# Side-chain edits in a minibinder against PtsN

The target is the PTS IIA-like nitrogen-regulatory protein PtsN from Ruminobacter.

Target sequence: MSHFLSELLEKDSVLSPVLCYSKKKTFEVISTAASKKVGIPTINLLKLLNDREDLGSTYIGNGFVMPHAVIPDDAKETSILLILDKPICYNVEENTFADVFLAFFLHEKTAAEHAEELELICKDLGDSIKIKQLRFIKNISTQVHVSLLRHFDSALNDEKSEKD

Starting binder sequence: YNKDGRTITLTRVLRYGDDTAIVLEAVPDDGLAAELDGDPDDYIVYYEIFIIREGDNTTYILSIFDGEDLWEYTFKTLADAKAKIFN

All structures and binding outcomes described here are computed, not measured.

## The sheet facing target Phe136 and its flanks

Aspartate in place of binder Tyr16, with phenylalanine in place of Ala21, is expected to strengthen binding greatly. On strand 3, Ala21 touches only target Phe136, whereas Phe21 also reaches Ile137. On strand 2, Asp16 keeps the tyrosine's contact with target Phe136 but loses Arg135. Fuller coverage of a hydrophobic patch by the new ring is a plausible cause, although the edits are not tested separately. This variant becomes the baseline.

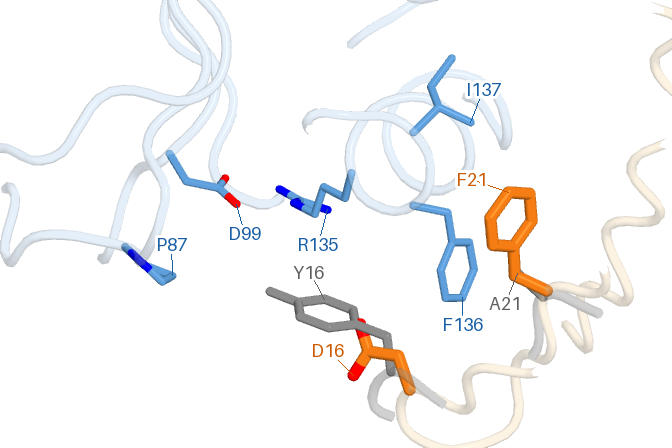
Aspartate in place of Tyr16 and phenylalanine in place of Ala21 (old side chains gray, new orange), with target Arg135, Phe136 and Ile137 (blue). In every panel, a dashed line is a polar contact in that particular model; the description keeps to bonds found in a majority of the models.

The variant with tyrosine in place of Asp19, histidine in place of Glu68 and arginine in place of Glu72 shows a large loss in predicted affinity. In the baseline, Asp19 on strand 3 forms a salt bridge with target Lys132, and Glu72 on strand 6 pairs with target Lys130 and hydrogen-bonds to Gln133. Loop residue Glu68 only grazes target Val146. No reliable complex emerges, possibly because both lysines lose their acidic partners, and the baseline stands.

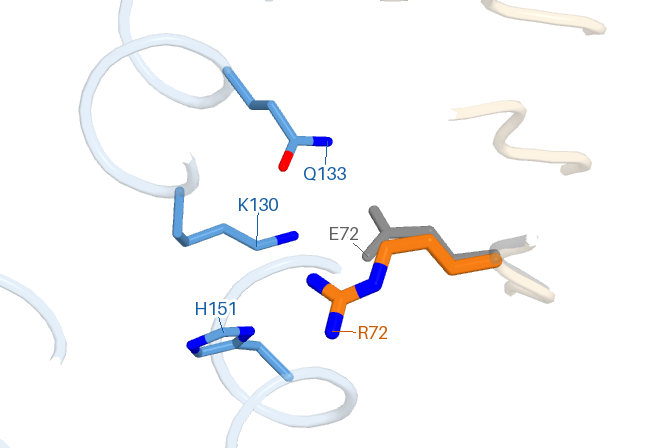
Arginine in place of Glu72, superposed on the earlier pose, with target Lys130, Gln133 and His151.

Once it carries lysine in place of Val23 and phenylalanine in place of Leu70, the binder is predicted to bind far more loosely. Lys23 on strand 3 reaches target Phe136, where valine had no stable contact, and Phe70 on strand 6 adds target Arg150 to Val146 and Ser147. The binder also moves: its Arg12 engages the side chain and backbone of target Phe136, its Asp16 and Asp19 leave that residue, and its Phe21 trades target Ile137 for Lys132. These losses may outweigh the gains, and the variant is set aside.

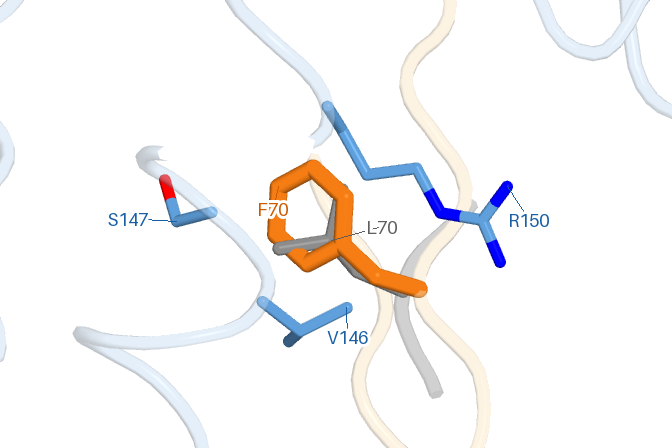
Phenylalanine in place of Leu70, with the old binder superposed on the new pose near target Val146, Ser147 and Arg150.

For valine in place of Ile52 and glutamine in place of Glu68, the computed effect on binding is strongly unfavorable. Ile52 on strand 4 rests against target Ile129 and Lys132, and valine, one carbon shorter, holds neither. Gln68 brushes target Val146 just as glutamate does. The contacts therefore point to position 52, though the lost charge could also matter. Neither edit is kept.

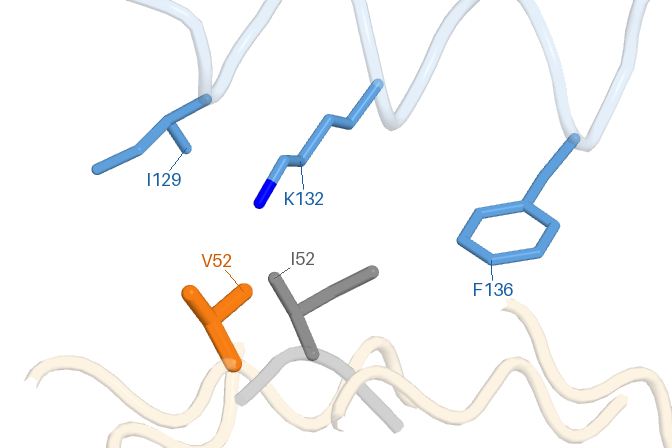
Valine in place of Ile52, with target Ile129, Lys132 and Phe136.

Lysine in place of Asp16, with threonine in place of Phe50, is expected to weaken binding greatly. Phe50 on strand 4 spans target Gln133, Phe136 and Ile137, while Asp16 touches only Phe136. A small polar threonine probably cannot fill the space left by the ring, and the lysine adds positive charge near an already basic helix. The variant has no dependable placement and is dropped.

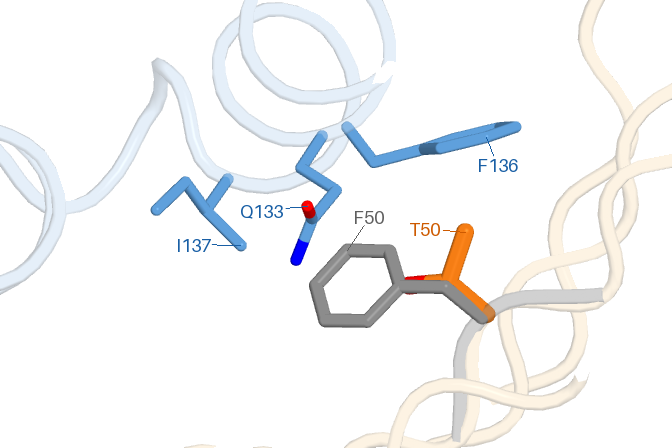
Threonine in place of Phe50, superposed on the earlier pose, with target Gln133, Phe136 and Ile137.

The variant with tryptophan in place of both Asp19 and Phe21 shows a large loss in modelled affinity. It removes the salt bridge to target Lys132 and enlarges the ring lying against target Phe136 and Ile137. Two indoles side by side on strand 3 may be too bulky, but the complex is too uncertain to confirm this. The baseline is unchanged.

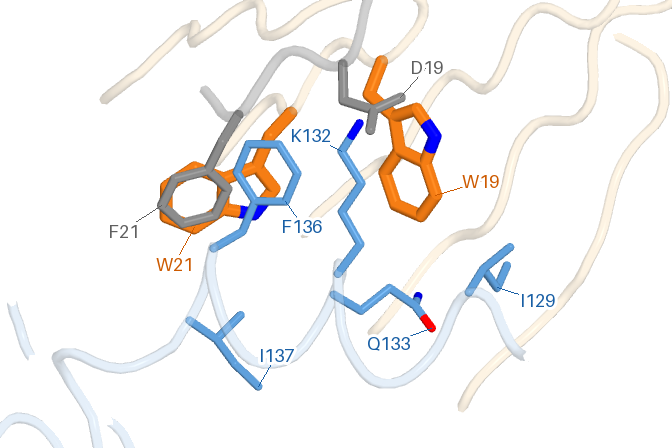
Tryptophan in place of Asp19 and Phe21, with target Lys132, Phe136 and Ile137.

With lysine in place of Leu14 and tyrosine in place of Glu54, the binder is predicted to hold the target far more loosely. In the baseline, Leu14 on strand 2 lies against target Phe136, and Glu54 on strand 4 against target Ile129. The variant finds no clear binding mode and is discarded. Putting a charge into the nonpolar cluster around target Phe136 is one likely cost.

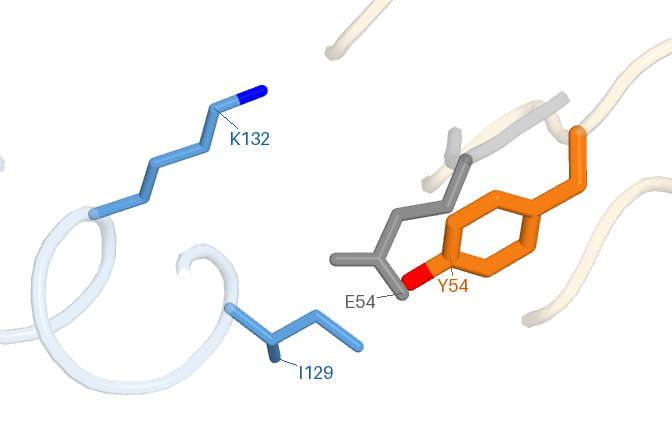
Tyrosine in place of Glu54, with target Ile129 and Lys132.

## From strand 2 across to strand 6

For methionine in place of Arg12 and tryptophan in place of Glu68, the predicted effect on binding is strongly unfavorable. Arg12 on strand 2 only skims target Asn139, as Glu68 does target Val146. Such faint contacts do not explain why the variant lacks a well-defined complex. Both charged residues stay.

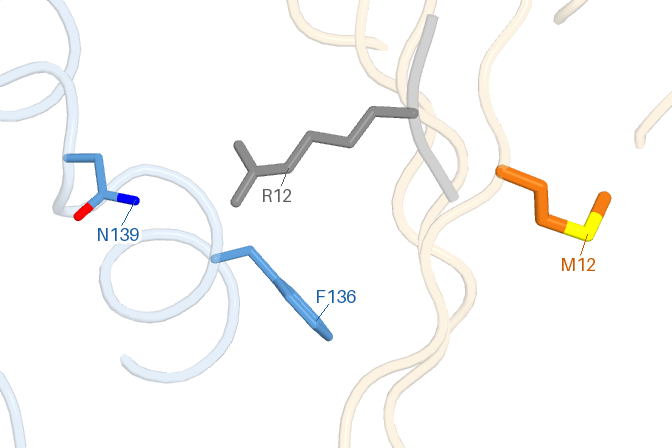
Methionine in place of Arg12, superposed on the earlier pose, with target Phe136 and Asn139.

Tyrosine in place of Arg12, with isoleucine in place of Leu70, is expected to weaken binding sharply. Leu70 sits against target Val146 and Ser147, and isoleucine, which branches closer to the backbone, may fit there less well. Replacing Arg12 again accompanies an uncertain placement, so its charge may matter more than its light contact suggests. The baseline is retained.

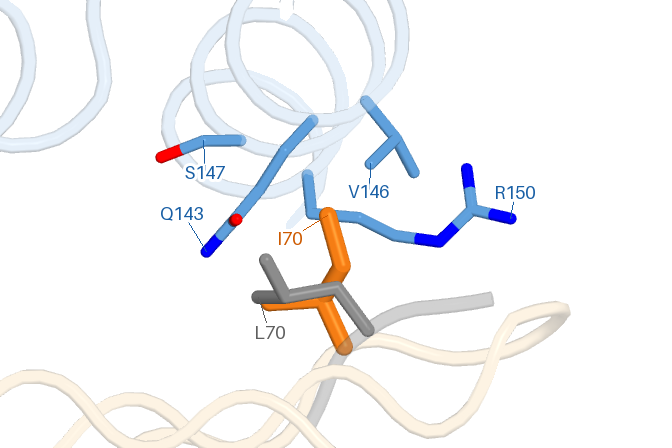
Isoleucine in place of Leu70, superposed on the earlier pose, with target Val146, Ser147 and Arg150.

The variant with histidine in place of Phe50, leucine in place of Ile52 and arginine in place of Glu72 shows a large loss in computed affinity. The edits alter both the strand 4 packing along target Ile129 to Ile137 and the salt bridge to target Lys130. A more polar ring, different branching and charge repulsion could each contribute. No trustworthy complex results, and none is kept.

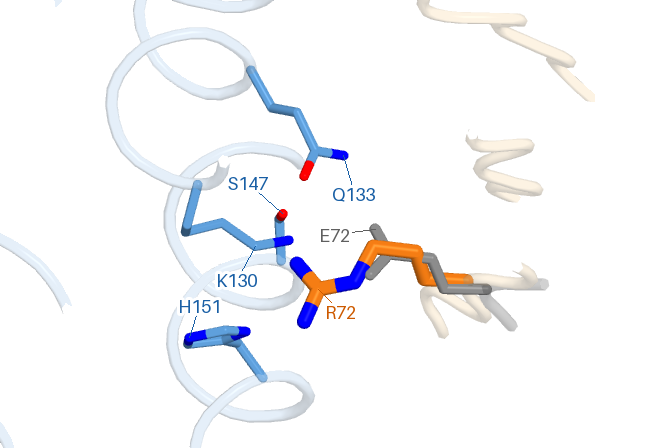
Arginine in place of Glu72, superposed on the earlier pose, with target Lys130, Gln133, Ser147 and His151.

Once it carries aspartate in place of Thr59 and phenylalanine in place of Leu70, the binder is predicted to bind much more weakly. Thr59 on strand 5 lightly touches target Ile129, a nonpolar neighbor that may suit a carboxylate poorly. Phe70 adds bulk where leucine meets target Val146 and Ser147. The variant's position on the target is unresolved, the two effects cannot be separated, and the baseline stands.

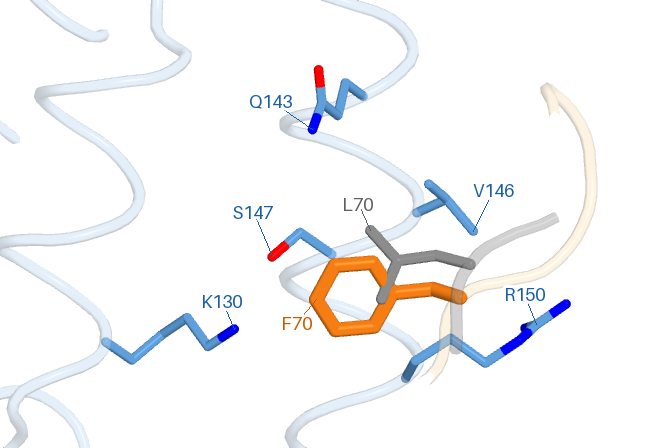
Phenylalanine in place of Leu70, with target Gln143, Val146, Ser147 and Arg150.

## The surface facing target Gln143 and the periphery

For valine in place of Arg12, arginine in place of Leu14 and aspartate in place of Glu48, the modelled effect on binding is strongly unfavorable. Glu48 on strand 4 hydrogen-bonds to target Gln143, which the shorter aspartate may not reach. The variant also gives up Arg12 and again puts a charge where leucine meets target Phe136. It cannot be placed reliably and is not carried forward.

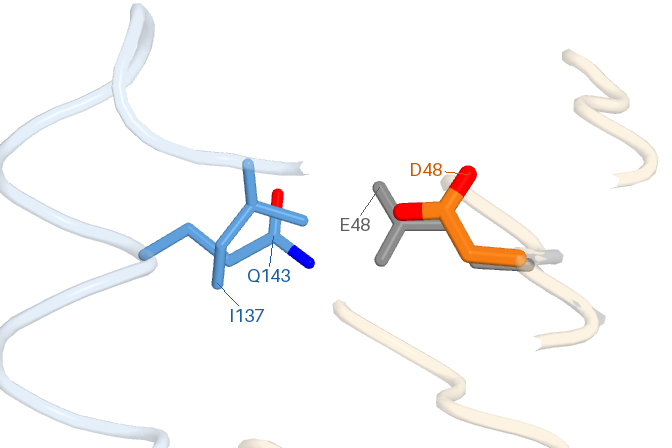
Aspartate in place of Glu48, superposed on the earlier pose, with target Ile137 and Gln143.

Lysine in place of Val23, tyrosine in place of Glu48 and phenylalanine in place of Leu70 are together expected to strengthen binding. Tyr48 preserves the hydrogen bond to target Gln143 and lays its ring against target Phe136, Ile137 and Gln143. Lys23 meets target Phe136, and Phe70 meets target Val146 and Arg150. The binder shifts, with the same contact changes at its Arg12, Asp16, Asp19 and Phe21 seen with Lys23 and Phe70 alone.

That much poorer variant differs from this one only at position 48, so tyrosine accounts for the reversal in this background. It may compensate by covering target Ile137 as binder Phe21 moves away. All three edits enter the baseline.

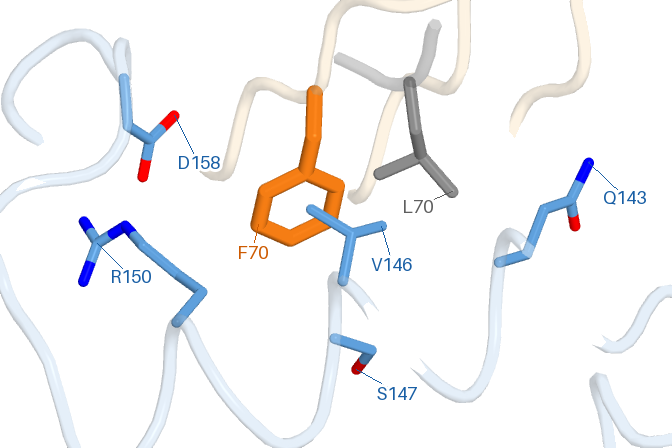
Phenylalanine in place of Leu70, with target Val146, Arg150 and Asp158.

The variant with tyrosine in place of Phe65 and isoleucine in place of Phe75 shows a large loss in predicted affinity. Phe65 on strand 5 lies against target Gln143 and Val146, whereas Tyr65 only grazes Gln143, perhaps because its hydroxyl is hard to bury. Position 75 on strand 6 has no stable target contact with either side chain, but could affect the fold. The binder shifts, bringing Phe70 to target Ser147 and Glu72 into a hydrogen bond with target Gln133. These gains appear insufficient, and both phenylalanines stay.

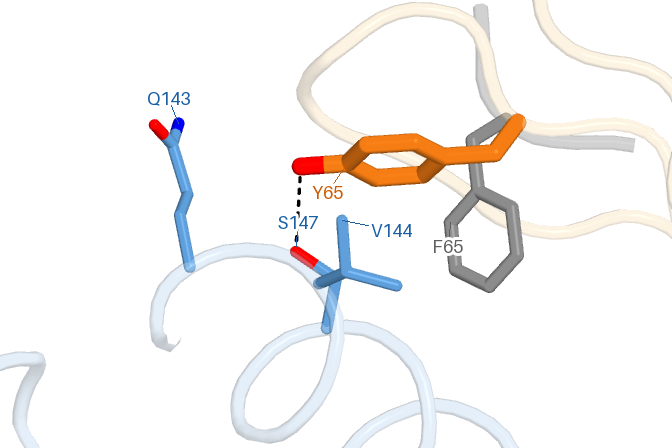
Tyrosine in place of Phe65, with the old binder superposed on the new pose near target Gln143, Val144 and Ser147.

With phenylalanine in place of Tyr1, asparagine in place of Asp4 and glutamate in place of Asp66, the binder is predicted to bind more tightly. These positions, on strand 1, a loop and strand 5 respectively, make no lasting target contact before or after. Binder Phe65 and Phe70 both gain contact with target Ser147, suggesting an indirect effect that cannot be assigned to one edit. The variant becomes the baseline.

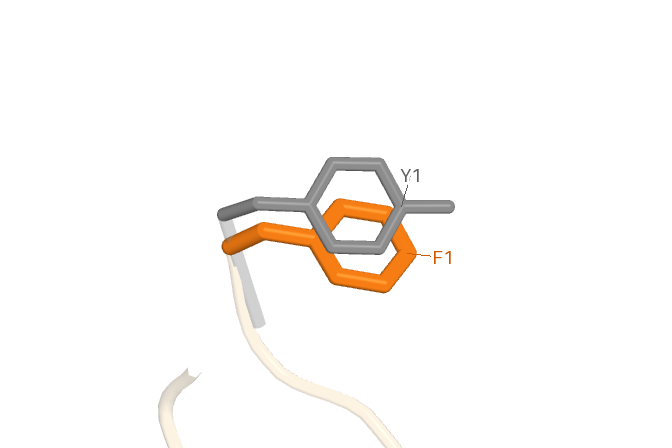
Phenylalanine in place of Tyr1, with no target residue near enough to draw.

For tyrosine in place of Glu72, aspartate in place of Thr74 and histidine in place of Lys76, the computed effect on binding is unfavorable. In this baseline, Glu72 only brushes target Lys130, Gln133, Ser161 and Glu162, and Tyr72 instead hydrogen-bonds to target Ser154. Position 74 on strand 6 and loop position 76 have no stable target contact in either design. Losing the acid near target Lys130 may matter, but the contacts give no clear explanation. The edits are dropped.

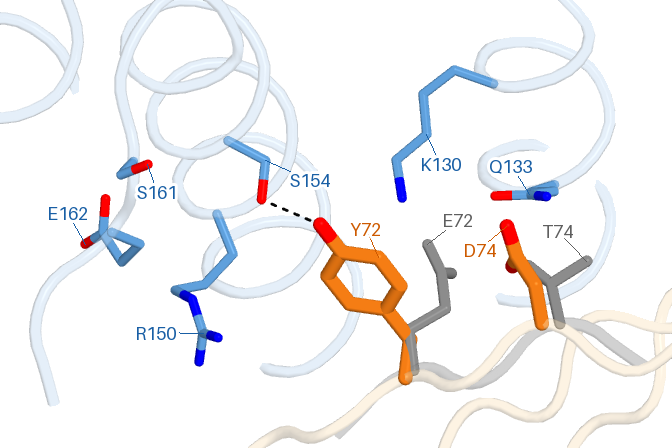
Tyrosine in place of Glu72 and aspartate in place of Thr74, with target Lys130, Gln133 and Ser154.

## The interface as a whole

The best design carries Phe1, Asn4, Asp16, Phe21, Lys23, Tyr48, Glu66 and Phe70. It is predicted to bind far better than the starting design, and its interface is modelled with confidence.

Final binder sequence: FNKNGRTITLTRVLRDGDDTFIKLEAVPDDGLAAELDGDPDDYIVYYYIFIIREGDNTTYILSIFEGEDFWEYTFKTLADAKAKIFN

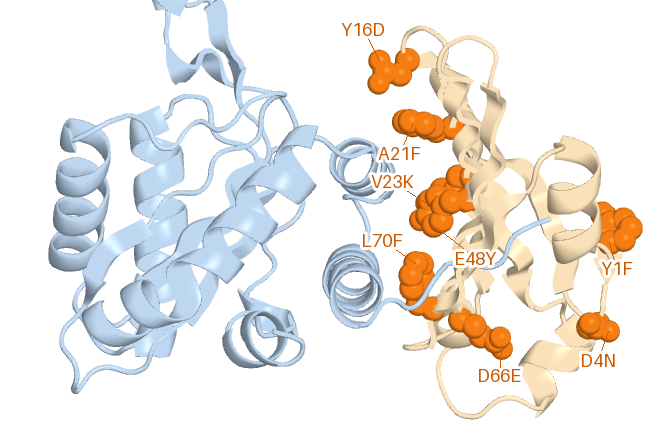
The final complex, with the target pale blue, the binder pale orange and side chains that differ from the start as orange spheres.

The predictions favor a sheet that surrounds target Phe136, using binder Leu14, Phe21, Tyr48 and Phe50 together with the long side chains of Lys23 and Arg12. Arg12 also hydrogen-bonds to the target backbone there. The clearest single lesson is position 48, where tyrosine both covers nonpolar surface and keeps the hydrogen bond to target Gln143.

On one side of this cluster, the models favor isoleucine at position 52 against target Ile129. On the other, binder Tyr46 covers target Ile140 and Gln143, while binder Phe65 and Phe70 line the target helix from Gln143 to Arg150, with a backbone hydrogen bond between Phe70 and Arg150. Acids suit the rim, where binder Asp19 pairs with target Lys132 and binder Glu68 with target Lys11.

The changes to avoid are inferred from combined edits. The predictions disfavor a positive charge at position 14 or 72, uncharged replacements for Arg12, aromatic residues in place of the rim acids, smaller or more polar side chains at positions 50 and 52, and a hydroxyl on Phe65. They favor Lys23 and Phe70 only in the company of Tyr48.